The target is a pentapeptide repeat-containing protein from Nostocales, an order of cyanobacteria, and the sequence used may be just one domain of it.

Target sequence: MRGADLRGSDLRGATLGQSCLEGADLSDADLRGAFLEEIFGNMDLTDANLMGAQVGIRDLRDAILCNTVMPDGSIRNDHC

Starting binder, an 85-residue minibinder: GINFRAIRKSKHAEFLSFLKEAPGMKKDELIDRNAELNAELISLLYELEEEVESEEEEEELEELISFFKSMQKAVHKRVQAILNN

Predicted complex (target, then binder):
């Protein structure tokens, strides 16, 4: 479902498809170790934790990154 | 130079060792340890991207990234199978 509201969700280790993530609000979500399939558009990842998440073959350049823990464990603040 | 074959073997062995232990782990531990291994691998790949200098090394790195992408996907599926019984 596009534009999903997944704020604050515990999604550790989850498998999330492209259609679930397009325009999704994933602010405050815990995505450690999640598998995020292919092509990620305008997701909001403010305060999200993606440590160890497997993102598809695309990076997260189109997402909102504010206080976001990236897959390598580093923190990005591109949009704040 | 960069020993791509040694890196592939070493990291592959780490994930295989993890998979041998995985069925006995509690759910939170399984997820957290997989995430830690993934994060370490991703960090290493970023370091390698900064170190490669030649077209040949770039090609080897691309092959290594492709191998690990497939491996991580397979590991994720195995972890899901354990979590779902």
């Amino acid at each position: 479902m596009r534009g999903a509201d997944l704020r604050g969700s515990d999604l550790r280790g989850a498998t999330l498809g492209q259609s679930c993530l397009e325009g999704a609000d994933l602010s405050d979500a815990d995505l450690r170790g999640a598998f995020l399939e292919e092509i990620f558009g305008n997701m909001d990842l403010t305060d999200a934790n993606l440590m160890g998440a497997q993102v598809g073959i695309r990076d997260l350049r189109d997402a909102i990154l504010c206080n976001t823990v990236m897959p390598d464990g580093s923190i990005r603040n591109d949009h704040c | 130079g960069i020993n791509f074959r040694a890196i592939r073997k070493s990291k592959h062995a780490e994930f295989l060792s993890f998979l041998k232990e995985a069925p006995g782990m509690k759910k939170d531990e399984l997820i957290d340890r997989n995430a830690e291994l993934n994060a370490e691998l991703i960090s290493l790949l970023y370091e390698l991207e900064e170190e490669v200098e030649s077209e040949e090394e770039e090609e080897e790195l691309e092959e290594l990234i492709s191998f690990f992408k497939s491996m991580q996907k397979a590991v994720h599926k195995r972890v899901q199978a354990i979590l779902n019984n």

The site is made of target loops, including Arg12 to Thr15, Arg32, Phe35, Met51 to Gln54, Pro71 and Asp72. The binder meets them with its second and third helices. Every structure and every effect on binding described here is computed, and none is measured.

Q: What does Q72M do in the binder's third helix?

A: Binder Gln72 starts out resting against target Gln54. With methionine, computed binding goes up, and this mutant becomes the current lead. Met72 keeps the contact and adds a hydrogen bond from its backbone to Gln54. A flexible, nonpolar side chain may let the helix settle more snugly here.

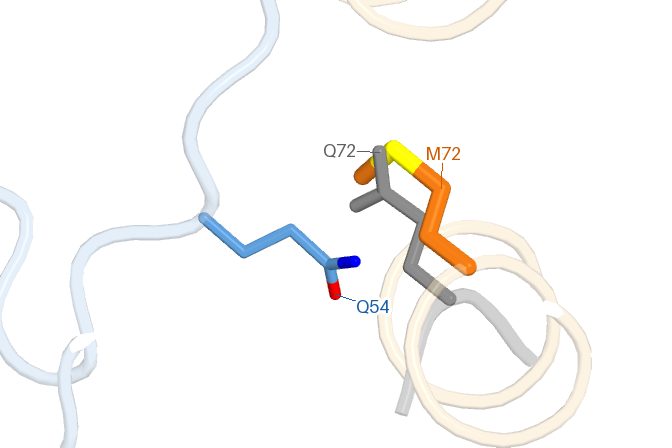
Q72M beside target Gln54, with the old side chain in gray, the new one in orange and target residues in blue. Only one of the repeated predictions is pictured each time, with dashes for its possible hydrogen bonds; some don't hold up in repeat predictions, and the text doesn't count them.

Q: How does A35L fare in the second helix?

A: Binder Ala35 lies against target Arg32. Leucine is predicted to be severely damaging, and the mutant has no reliable docked structure. The likely explanation is that the helix passes too close to the target for a larger side chain.

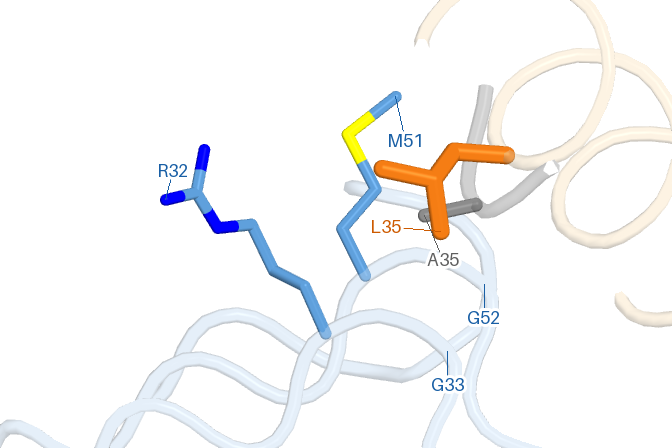
A35L with target Arg32, Gly33, Met51 and Gly52.

Q: What about Y46H, further along that helix?

A: Binder Tyr46 leans on target Asp72. Predicted binding is improved by the replacement, so the current lead now carries both Q72M and Y46H. His46 still touches Asp72 and also hydrogen-bonds to it. The shorter ring probably puts a hydrogen-bond donor where the carboxylate can reach it.

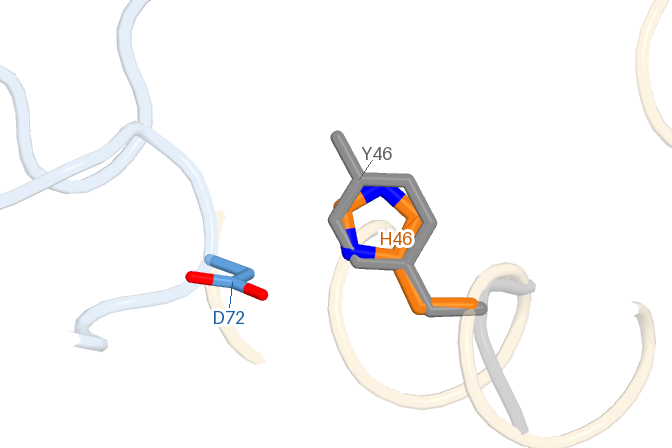
Y46H next to target Asp72.

Q: What is the effect of F68L?

A: Binder Phe68, in the third helix, has no lasting contact with the target. The mutant comes out behind in the prediction. Leu68 makes no steady contact either, so the interface offers no explanation, though the aromatic ring might help support the binder's own fold.

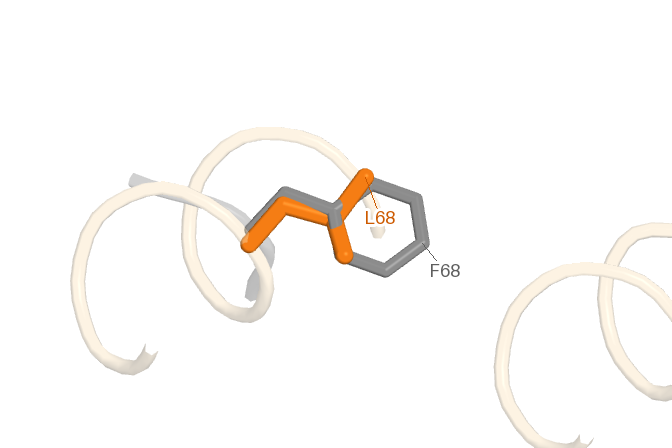
F68L, with no target residue near enough to draw.

Q: What happens with N38Y?

A: Binder Asn38 sits against target Gly52 and hydrogen-bonds to its backbone. With tyrosine, computed binding goes down sharply. The ring touches target Gly33, Phe35 and Gly52, and binder Ile42 now reaches Gly52 too. However, the hydrogen bond is gone, as are those from the backbone of binder Met72 and Lys73 to target Gln54. The extra packing seems a poor exchange for these polar links.

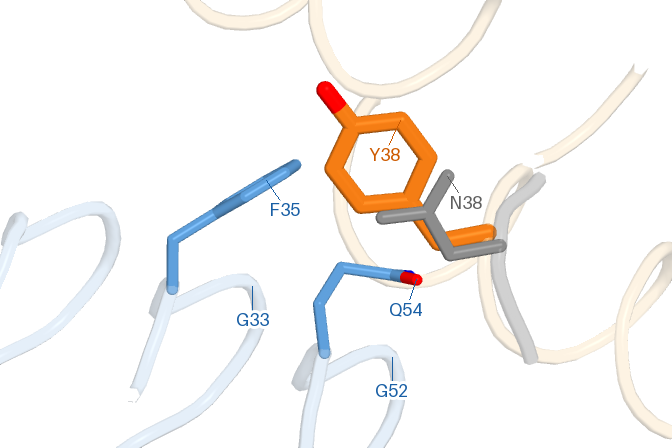
N38Y among target Gly33, Phe35, Gly52 and Gln54.

Q: And F15Y, in the first helix?

A: Binder Phe15 does not consistently touch the target. The replacement is predicted to be tolerated, with no clear gain, and is not carried forward. Tyr15 also stays off the interface, where an added hydroxyl apparently matters little.

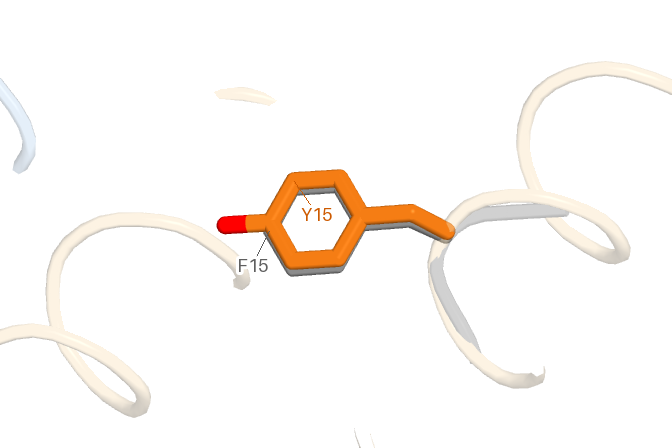
F15Y, with no target residue close enough to show.

Q: How does N38T compare with the current lead?

A: This swaps binder Asn38, the hydrogen-bond partner of target Gly52, for another small polar residue. Predicted binding is reduced. Thr38 touches Gly52 without bonding to it, and binder Met72 no longer rests on target Gln54. Polarity alone seems insufficient, perhaps because threonine's hydroxyl lacks the reach of the amide.

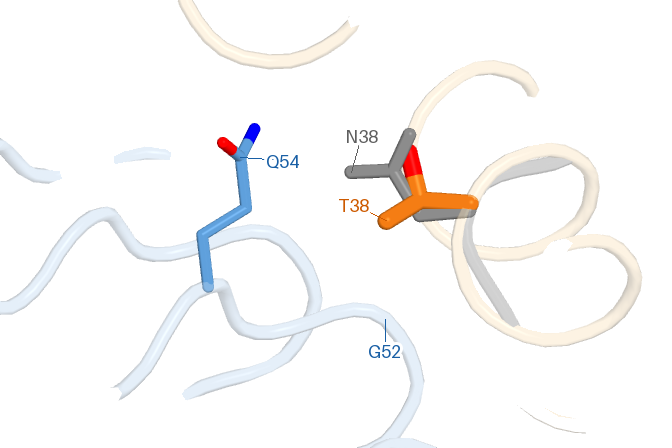
N38T with target Gly52 and Gln54.

Q: What does I42Y bring?

A: Binder Ile42 nestles against target Pro71 and Asp72. The mutant comes out far behind in the prediction. Tyr42 keeps both contacts and reaches target Ile57, but the binder shifts. Binder Asn34 and Asn38 pick up target Gln54, and binder Ser43 meets target Asp72. Meanwhile, target Arg12 loses its salt bridges with binder Asp28 and Asp32 and its contact with binder Ile31. Making room for the ring probably levers the helix off that arginine.

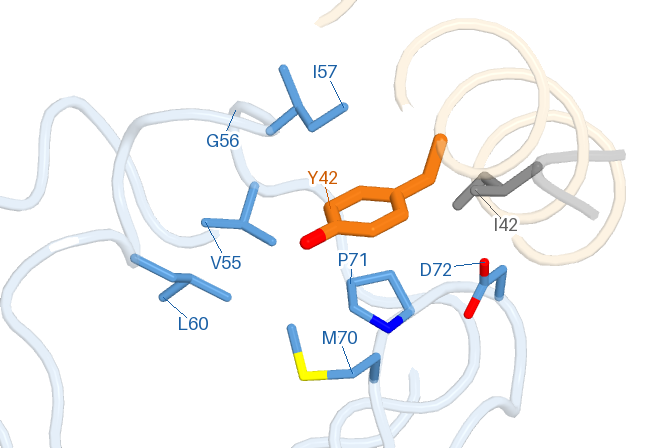
I42Y with nearby target residues, including Ile57, Pro71 and Asp72.

Q: Where does A39Y land?

A: Binder Ala39 touches target Met51. Computed binding goes down with tyrosine, even though the new ring keeps that contact and extends to target Asp72. The contacts give no clear cause, but a bulky ring may fit awkwardly where a methyl group sat.

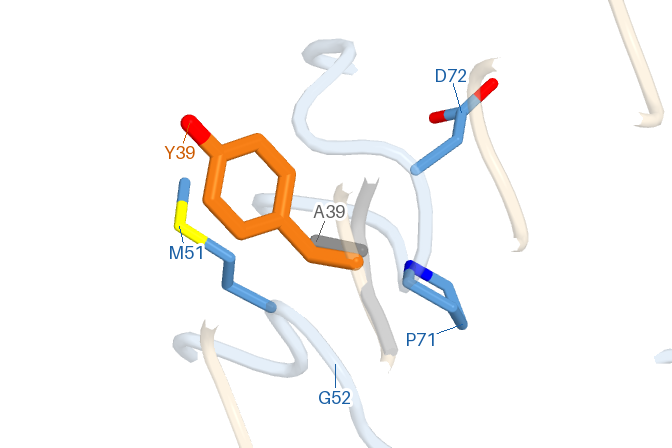
A39Y near target Met51, Gly52, Pro71 and Asp72.

Q: What comes of the charge reversal E60R?

A: Binder Glu60, in the third helix, has no regular partner on the target. Predicted binding is essentially unchanged, and the current lead stays as it is. Arg60 finds no partner either. A salt bridge appears between binder Lys73 and target Glu37, but brings no evident benefit.

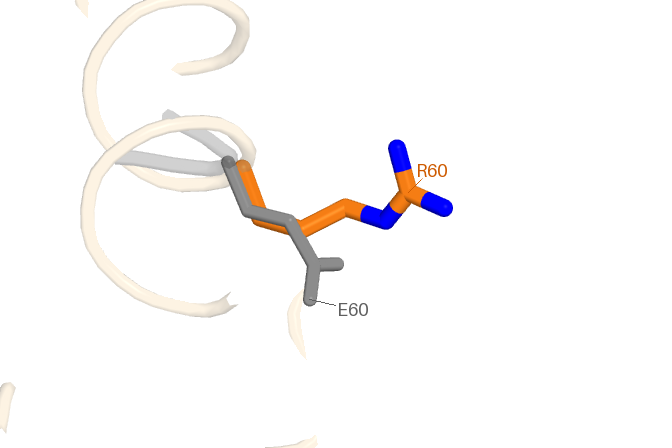
E60R, with no target residue within drawing distance.

Q: How does A35R play out?

A: Here arginine takes the place of binder Ala35, next to target Arg32. Predicted binding is greatly reduced, and the complex cannot be modelled with confidence. Repulsion between the arginines could contribute, but uncharged leucine fares badly too, so crowding is the simpler inference.

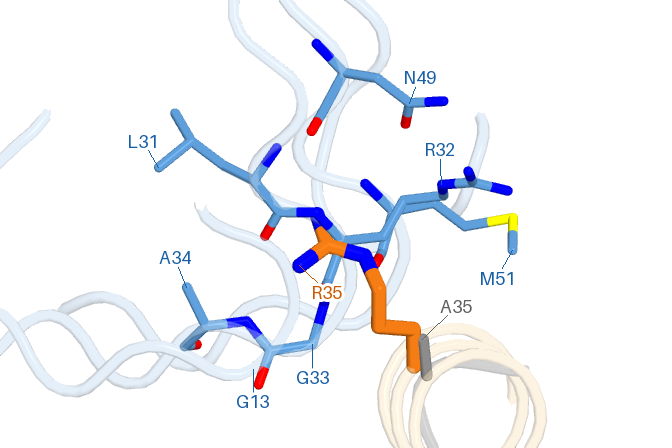
A35R laid onto the earlier design's pose, with target residues including Arg32, Gly33 and Met51.

Q: What does the prediction make of M72K?

A: Binder Met72 rests on target Gln54 and bonds to it through the backbone. The lysine mutant comes out behind. Both interactions survive, so the contacts alone do not account for the drop. Lysine is similarly long and flexible, but its charged tip may be costly to hold near the interface.

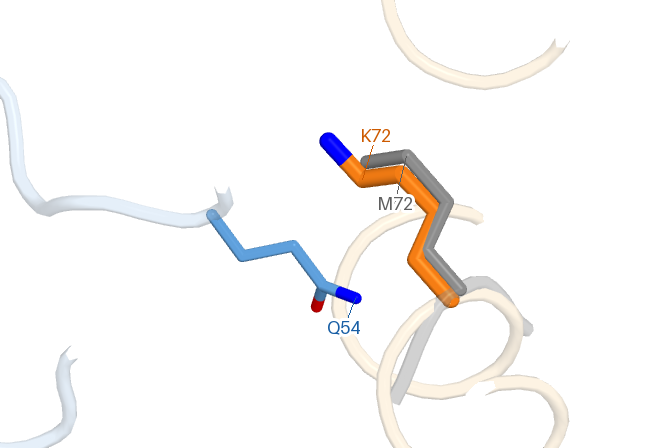
M72K beside target Gln54.

Q: And M72F?

A: Now an aromatic ring replaces the binder methionine that lies along target Gln54. Computed binding goes down steeply. Phe72 still touches Gln54, but the backbone hydrogen bonds from binder positions 72 and 73 both disappear. A broad, rigid ring may hold the helix away, which suggests that shape matters as well as nonpolar character.

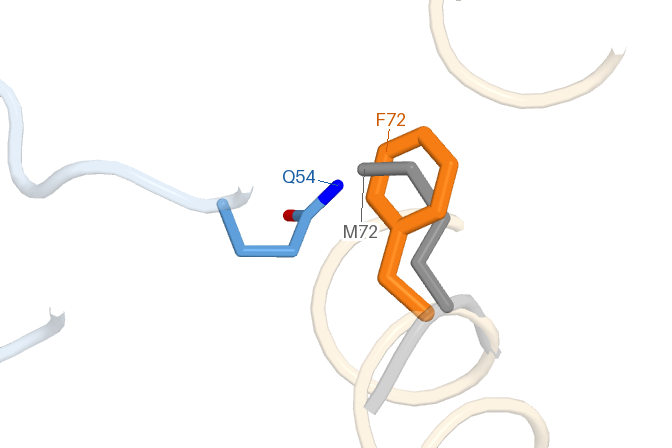
M72F and target Gln54.

Q: What follows from M72S?

A: Serine is much shorter than binder Met72, whose side chain reaches target Gln54. The replacement is predicted to be highly damaging. Ser72 retains the backbone hydrogen bond but not the packing. Binder Lys73 loses its own bond to Gln54 while gaining a salt bridge to target Glu37, which does not appear to compensate.

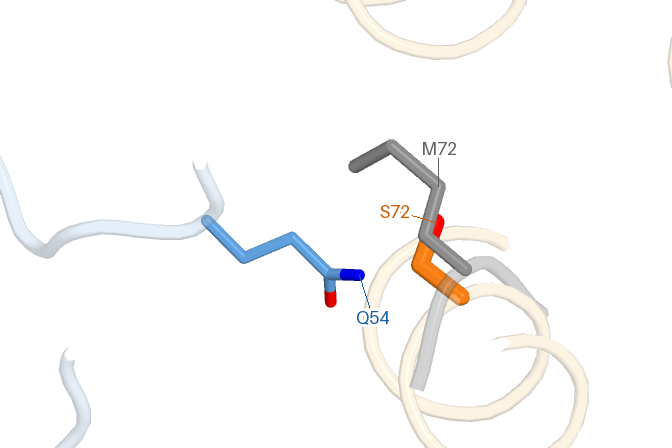
M72S alongside target Gln54.

Q: How does A39D turn out?

A: Binder Ala39 offers target Met51 a small nonpolar surface. With aspartate, the mutant falls far behind in the prediction, and no trustworthy binding arrangement emerges. Burying a carboxylate beside methionine is probably expensive, and nearby target Asp72 could repel it.

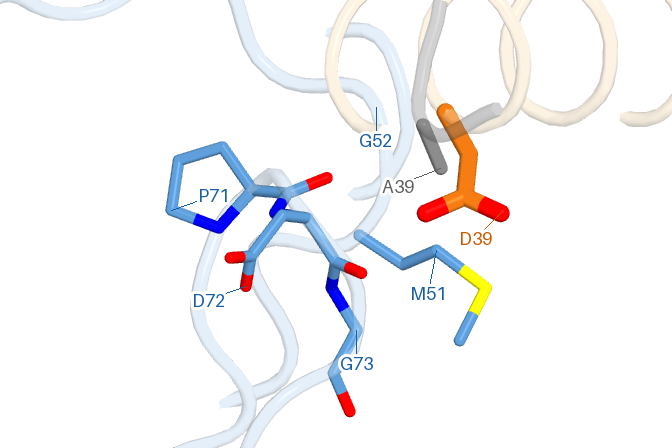
A39D with target residues including Met51, Pro71 and Asp72.

Q: What does M72A show?

A: This trims binder Met72, the neighbor of target Gln54, to a methyl group. Predicted binding is strongly reduced. Ala72 keeps the backbone hydrogen bond, and only the packing against Gln54 is lost. Together with the serine mutant, this suggests that the bond is not enough without a side chain long enough to make contact.

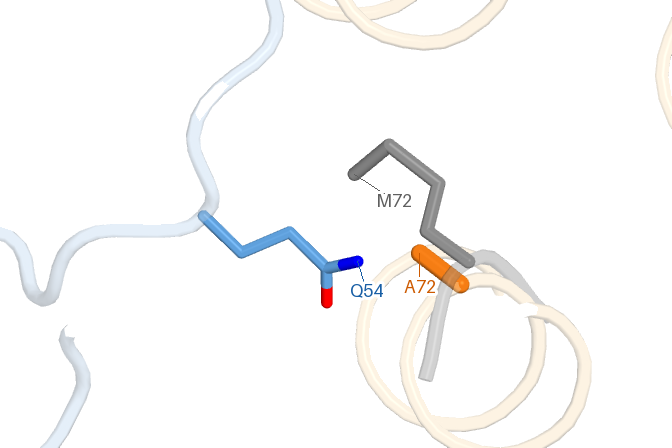
M72A facing target Gln54.

Q: What is the result of I31E?

A: Binder Ile31 lies against target Arg12, which forms salt bridges with binder Asp28 and Asp32. Computed binding goes down a long way. Glu31 touches Arg12 without forming a salt bridge, and binder His76 gains a contact with target Gly13. Arginine has a hydrocarbon stem as well as a charged tip, and isoleucine probably suits that stem better than a third acid crowded beside the other two.

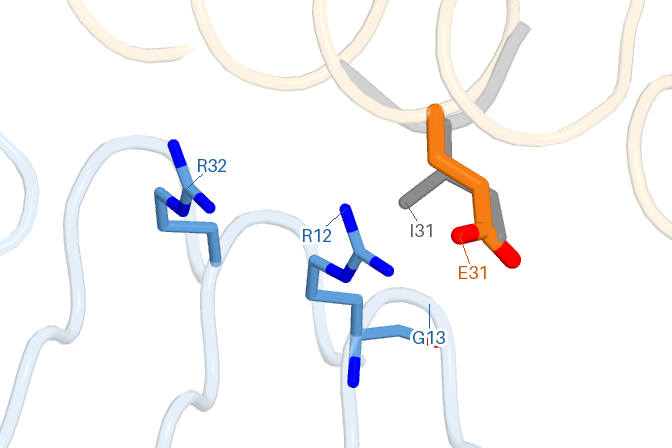
I31E with target Arg12, Gly13 and Arg32.

Q: What happens with N38I?

A: Isoleucine is close in size to binder Asn38, which both touches and hydrogen-bonds to target Gly52. The replacement is predicted to be very damaging. Ile38 keeps the contact but has no polar side-chain group to offer. Tyrosine, threonine and isoleucine all lose this hydrogen bond, making it the likeliest shared cause of their poorer predictions.

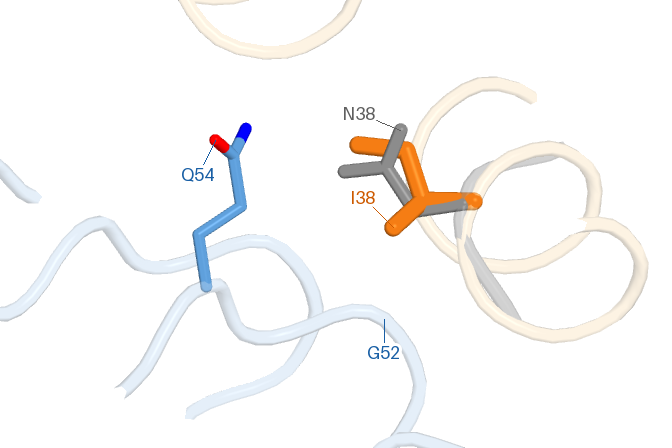
N38I near target Gly52 and Gln54.

The best design overall carries Q72M and Y46H. It comes out far ahead of the starting binder in the prediction, and its interface is modelled with confidence.

Final sequence: GINFRAIRKSKHAEFLSFLKEAPGMKKDELIDRNAELNAELISLLHELEEEVESEEEEEELEELISFFKSMMKAVHKRVQAILNN

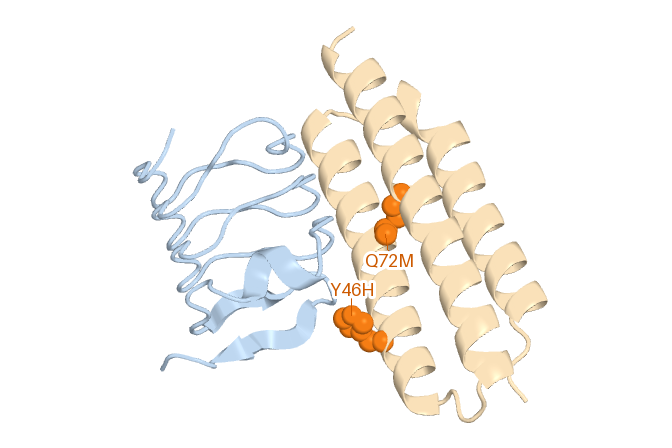
The whole final complex, with the target in pale blue, the binder in pale orange and the side chains that differ from the start as orange spheres.

For this target, the predictions favor a second helix that fits closely along the loops. Binder Asp28 and Asp32 pair with target Arg12, with nonpolar Ile31 beside them. Binder positions 35 and 39 do best as alanine, facing target Arg32 and Met51. Binder Asn38 supplies an amide for the backbone of target Gly52, Ile42 gives a medium-sized nonpolar contact with target Pro71 and Asp72, and His46 hydrogen-bonds to that same aspartate.

On the third helix, they favor a long, flexible, uncharged side chain at binder position 72 against target Gln54, with methionine the best of those tried. Binder Lys73 and His76 rest on target Phe35 and hydrogen-bond to target Gln54 and Thr15 respectively, while binder Gln80 bonds to the backbone of target Gly13. These three, like the two binder aspartates, are never varied, so their importance is inferred from the structure alone.

The predictions argue against extra bulk at binder positions 35, 38, 39 and 42, acids at 31 and 39, and short, aromatic or positively charged residues at 72. They also favor keeping binder Phe68, although it lies off the interface. Above all, they favor preserving the close fit and its hydrogen bonds over reaching for more of the target with a larger side chain.